# Reshaping a nanobody against an acyl carrier protein

The target is an acyl carrier protein from Fibrobacterota.

Target sequence: MDLPSDEQLLERVQNVAIEILKVKREEVTSGAKFIDDLGADSLDKVTLLMALEDEFKESISDEEAKELTTVGSTVDFIKRKIGGIKQ

Starting nanobody, numbered sequentially along the chain: QVQLVESGGGSVQAGGSLRLSCAASGSDFILANSGWYRQAPGKQRELVAAILAGGETIYADFVKGRFTISRDNAKNTVYLQMNSLKPEDTAVYYCKAFIYLDIPTRKLEPYWGQGTQVTVSS

The two are predicted to dock like this:
Amino acid sequence: MDLPSDEQLLERVQNVAIEILKVKREEVTSGAKFIDDLGADSLDKVTLLMALEDEFKESISDEEAKELTTVGSTVDFIKRKIGGIKQ
Amino acid sequence: QVQLVESGGGSVQAGGSLRLSCAASGSDFILANSGWYRQAPGKQRELVAAILAGGETIYADFVKGRFTISRDNAKNTVYLQMNSLKPEDTAVYYCKAFIYLDIPTRKLEPYWGQGTQVTVSS
């Protein structure tokens, strides 16, 4: 399996956020907070998590989900999950 | 085209009951995470209850024990049974649902209903 570049990971996370939250790509910066900046409520957050699991074929526990507060932290988390194969 | 159509709103005296329905119409699709929101005049829209694709339910503290959310997947309809209604429940109620439009790709799209007025008088 080829590992995605940082840019590819960011784009894929952005696409999921745009689709679920109906925000513009310009708003989905690395520092953007899903709740505070992008307007996610509880239903949006749970749905976003489900969509991320589907996009990346990775399980995300409730504990891990607590740290997925921004677009960037989500990309970093996915990198660690997928990048563990390189170790 | 997918449309969410709310019904069941109206006026009721305090202590009464109403059942809201939110029916999805259109081509083949599957309802995923769904919920009911409300917005009173001068306030922000707030989540009232949600039902997840797997059937788990979530309720706001201000309605817990009085409202029940459910879903009939065969009819693509989400319900909100509202019992023991209070004047502070007066609001426009909106349904929101995420819908799978393309099963092979699992593409999810959010949809909102038009809103249905609920008025609870003393």

Every structure and outcome here comes from comparing computed predictions, not from measurement.

## Y100→E

Problem: The template, our best design so far, is initially the starting nanobody. Its CDR3 residue Y100 grazes target M50 and D54. Is Y100→E favourable or unfavourable for binding?

Solution: Strongly unfavourable, by prediction. No reliable binding pose emerges, perhaps because glutamate gives up the ring and brings negative charge near target D54.

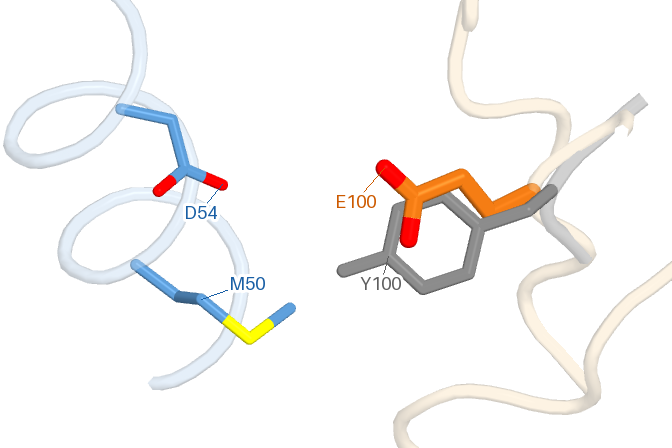
Y100→E overlaid on the template's pose near target M50 and D54, with the old side chain gray, the new one orange and target residues blue. In every panel, a dashed line is a polar contact in that particular model; the text goes by what most predictions agree on, which may be fewer bonds.

## F98→N and P110→Y

Problem: In CDR3, F98 rests against target I20, L43 and T47, and P110 against target K22. True or false: a candidate with F98→N and P110→Y binds about as well as the template?

Solution: False; predicted binding is far worse, with no dependable pose. Lost hydrophobic packing is a plausible cause, but either replacement could be responsible.

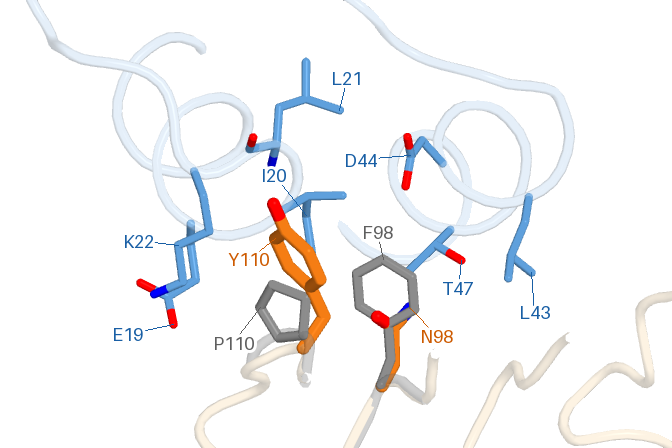
F98→N and P110→Y overlaid on the template's pose near target I20, K22, L43 and T47.

## F98→S and R106→L

Problem: Binder F98 covers target I20, L43 and T47, while R106, also in CDR3, brushes target D54. What would you anticipate from F98→S with R106→L?

Solution: A steep predicted decline. The binder's placement becomes uncertain. Serine probably leaves the hydrophobic patch uncovered, though R106→L may contribute.

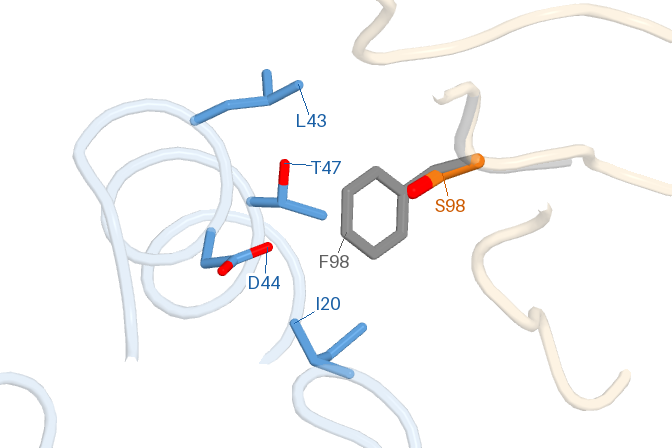
F98→S overlaid on the template's pose near target I20, L43 and T47.

## A50→Y and Y100→F

Problem: CDR2's A50 lightly touches target L43, and CDR3's Y100 skims target M50 and D54. Does A50→Y with Y100→F undermine the template?

Solution: Yes, severely, in the prediction. No convincing pose remains. Tyrosine may crowd target L43, although the two effects cannot be separated.

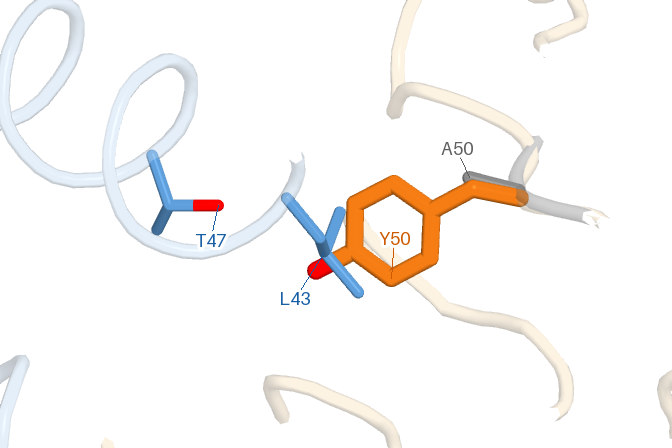
A50→Y overlaid on the template's pose near target L43 and T47.

## N33→Y

Problem: CDR1's N33 lies against target L43 and hydrogen-bonds to target T47. Does the N33→Y candidate outperform the template?

Solution: No, it is predicted to fall far short, without a settled pose. The bulky ring probably cannot reproduce asparagine's close polar fit.

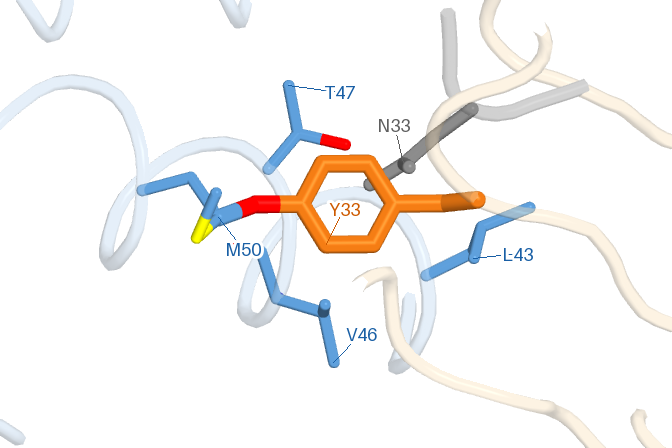
N33→Y with target L43, V46, T47 and M50.

## G35→L

Problem: CDR1's G35 just reaches target L43. Is G35→L favourable or unfavourable?

Solution: Highly unfavourable for modelled binding. The candidate has no trustworthy pose, suggesting too little room here for leucine.

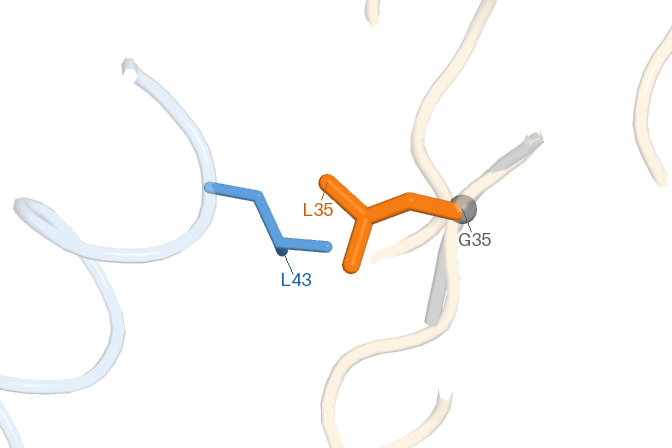
G35→L overlaid on the template's pose beside target L43.

## Y100→W and K107→R

Problem: In CDR3, Y100 grazes target M50 and D54, and K107 grazes target E19. True or false: Y100→W with K107→R leaves binding about the same?

Solution: False; predicted binding improves. W100 packs against target D54, R107 forms a salt bridge with target E19, and binder E109 no longer sits close to that like charge. A broader ring and better charge pairing may both help, but neither is tested alone. This candidate becomes the template.

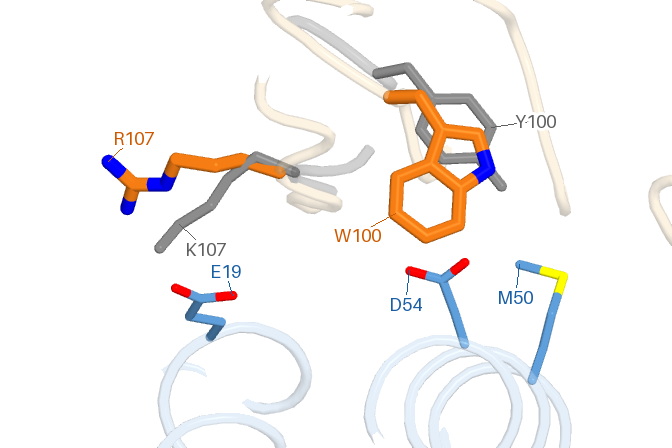
Y100→W and K107→R with target E19, M50 and D54.

## L108→K

Problem: CDR3's L108 nestles against target I20. What would you expect from L108→K?

Solution: A large computed decline, with no reliable pose. Burying a charge against this hydrophobic surface is probably costly.

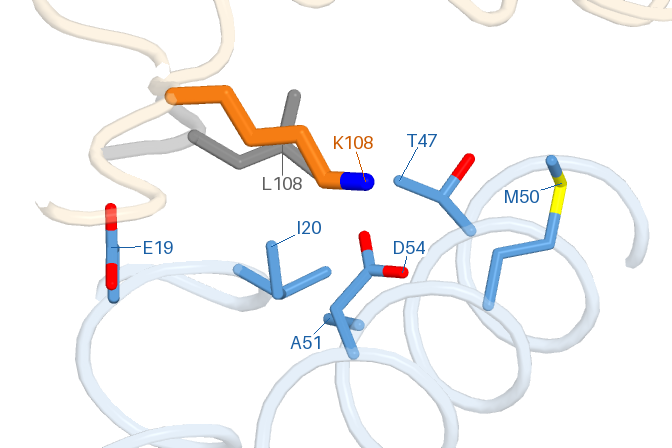
L108→K with target I20, T47, M50 and their neighbours.

## S34→T and F98→V

Problem: CDR1's S34 brushes target L43, and CDR3's F98 spans target I20, L43 and T47. Does S34→T with F98→V undermine the template?

Solution: Yes, predicted binding is far worse. T34 still only brushes target L43, while V98 keeps just the packing against target T47. This suggests position 98 needs reach as well as hydrophobicity, though T34 could share the blame.

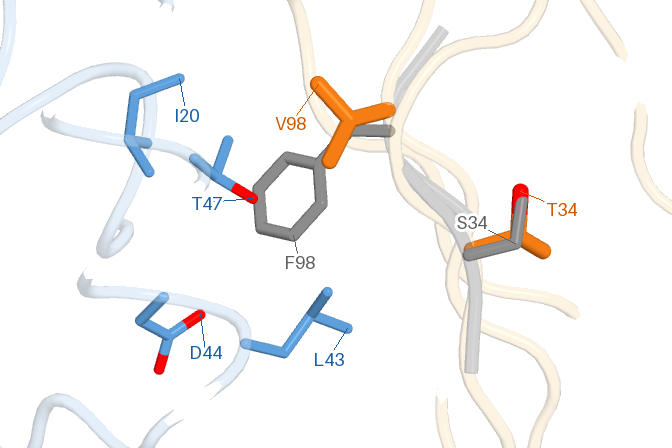
S34→T and F98→V with target I20, L43 and T47.

## P104→A

Problem: CDR3's P104 makes no consistent target contact. Does the P104→A candidate outperform the template?

Solution: No, it is predicted to underperform. A104 makes no steady contact either, but binder R106 takes over from W100 in packing against target D54. Proline's rigidity may help shape the loop.

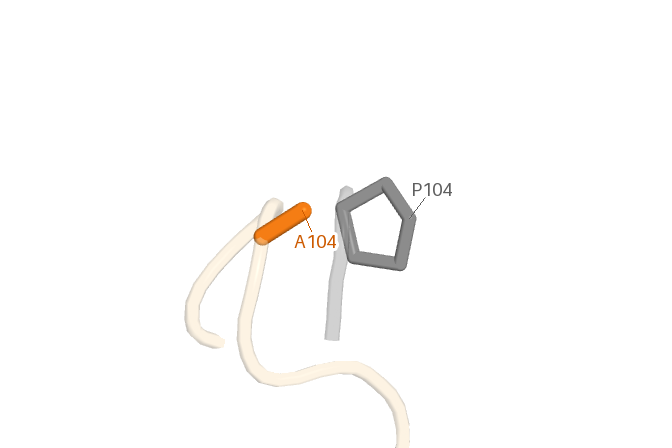
P104→A, with no target residue close enough to draw.

## L108→I and E109→Q

Problem: In CDR3, L108 leans on target I20, and E109 forms a salt bridge with target K22. Is L108→I with E109→Q favourable or unfavourable?

Solution: Neither; the prediction looks neutral, and the template stays. I108 only skims target I20 and nearby residues, while Q109 hydrogen-bonds to target K22. Binder F98 and W100 gain packing against target D44 and M50, respectively, so gains may offset losses.

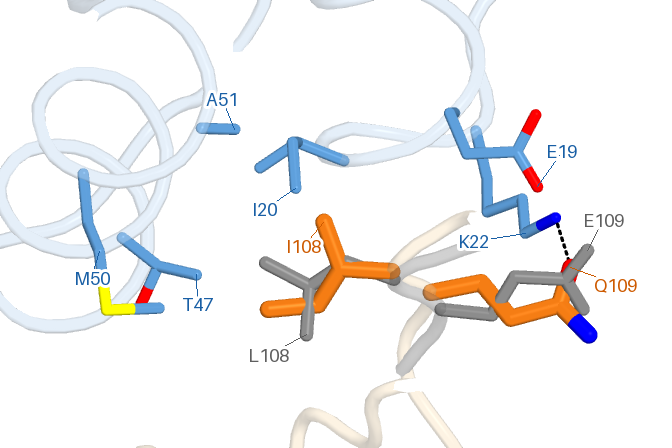
L108→I and E109→Q with target E19, I20, K22 and M50.

## A32→R

Problem: CDR1's A32 makes glancing contact with target M50. True or false: the A32→R candidate and the template bind about equally?

Solution: False; modelled binding is much worse. R32 finds no lasting partner, binder N33 loses packing against target M50, and binder W100 loses it against target D54. The long, charged side chain may unsettle both loops.

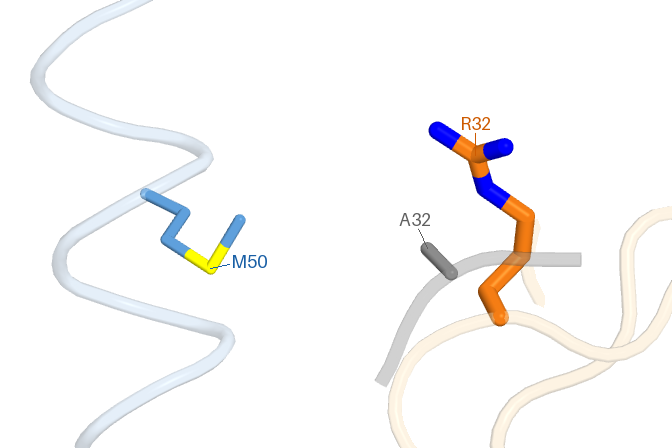
A32→R beside target M50.

## E109→Y

Problem: CDR3's E109 pairs its charge with target K22. What would you anticipate from E109→Y?

Solution: A sharp predicted decline. Y109 hardly reaches target K22. Binder K96 and L108 gain contacts, but binder L47 and A50 lose their packing against target L43, as does W100 against target D54. Accommodating the ring may shift the whole interface.

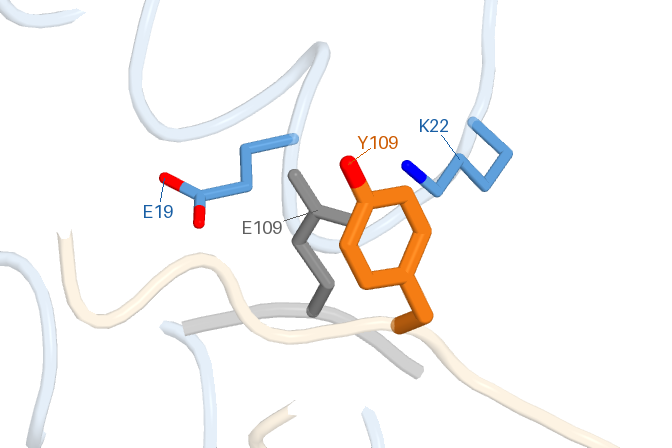
E109→Y with target E19 and K22.

## A50→E

Problem: In the current template, CDR2's A50 sits snugly against target L43. Does A50→E undermine that fit?

Solution: Yes, predicted binding drops heavily and the pose becomes uncertain. Glutamate is probably too large and polar for a spot against leucine.

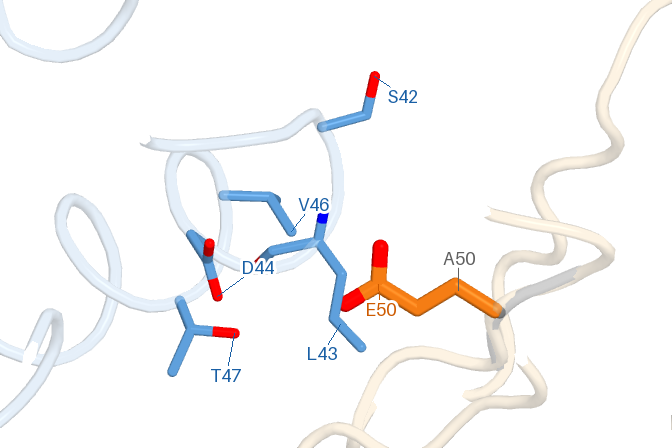
A50→E overlaid on the template's pose near target S42, L43 and D44.

## S34→M

Problem: CDR1's S34 only grazes target L43. Does the S34→M candidate outperform the template?

Solution: Yes, it is predicted to bind better, and it becomes the template. M34 still only grazes target L43, while binder F98 gains packing against target D44. Methionine's own contacts do not explain the improvement, which may be indirect.

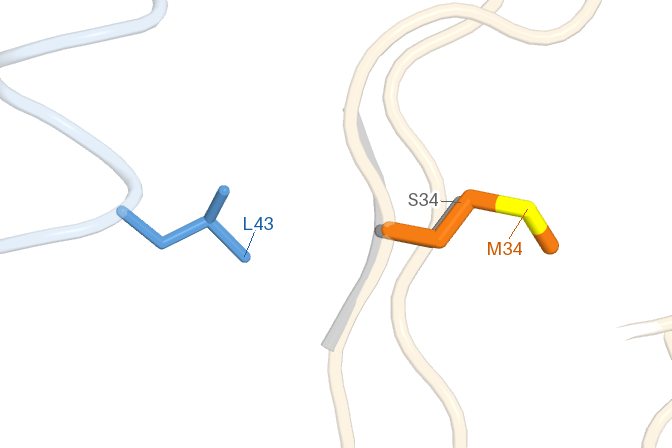
S34→M beside target L43.

## E109→S

Problem: CDR3's E109 still holds its salt bridge to target K22. Is E109→S favourable or unfavourable?

Solution: Favourable, by prediction, and the replacement is kept. S109 trades the salt bridge for a hydrogen bond and packing with target E19, while binder W100 gains packing against target M50. A small, uncharged hydrogen-bond donor probably suits the space beside that target glutamate.

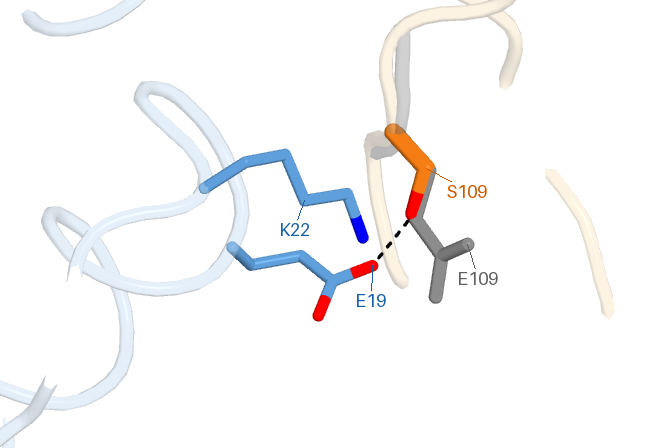
E109→S with target E19 and K22.

## The resulting design

The best design carries S34→M, Y100→W, K107→R and E109→S. Its predicted binding is far better than the starting nanobody's, and its interface is modelled with confidence.

Final sequence: QVQLVESGGGSVQAGGSLRLSCAASGSDFILANMGWYRQAPGKQRELVAAILAGGETIYADFVKGRFTISRDNAKNTVYLQMNSLKPEDTAVYYCKAFIWLDIPTRRLSPYWGQGTQVTVSS

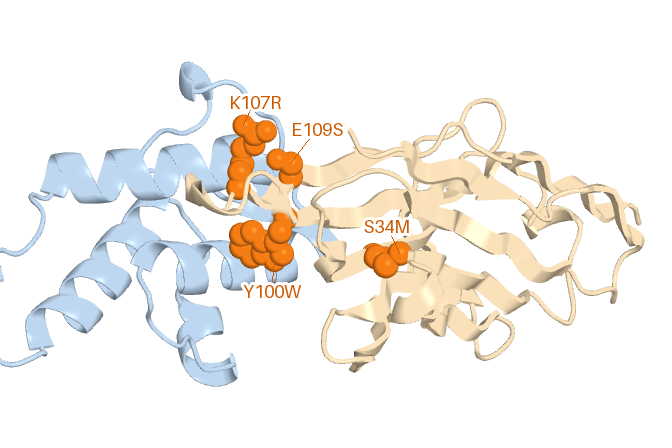
The final complex, with the target pale blue, the binder pale orange and side chains that differ from the start as orange spheres.

## What this target wants

The predictions favour close cover of the target's hydrophobic helical surface. Binder F98 spans target I20, L43 and T47, and binder L108 covers target I20, T47 and M50. Binder N33, Y37, L47 and a small A50 surround target L43, while binder L52 and I58 meet target V46 and S42.

Around that patch, they favour matched polar partners. Binder N33 and Y37 hydrogen-bond to target T47 and D41, and binder K96, R106 and R107 form salt bridges with target D44, D54 and E19, respectively. They also favour methionine at binder position 34, a small polar residue at 109, proline at 104, and tryptophan at 100 together with arginine at 107.

In the binder, the predictions argue against bulky replacements at 32, 33, 35 and 109, glutamate at 50 or 100, and lysine at 108. Every candidate that shrinks F98 also fares far worse, though always alongside another replacement, so keeping that ring is the safer choice.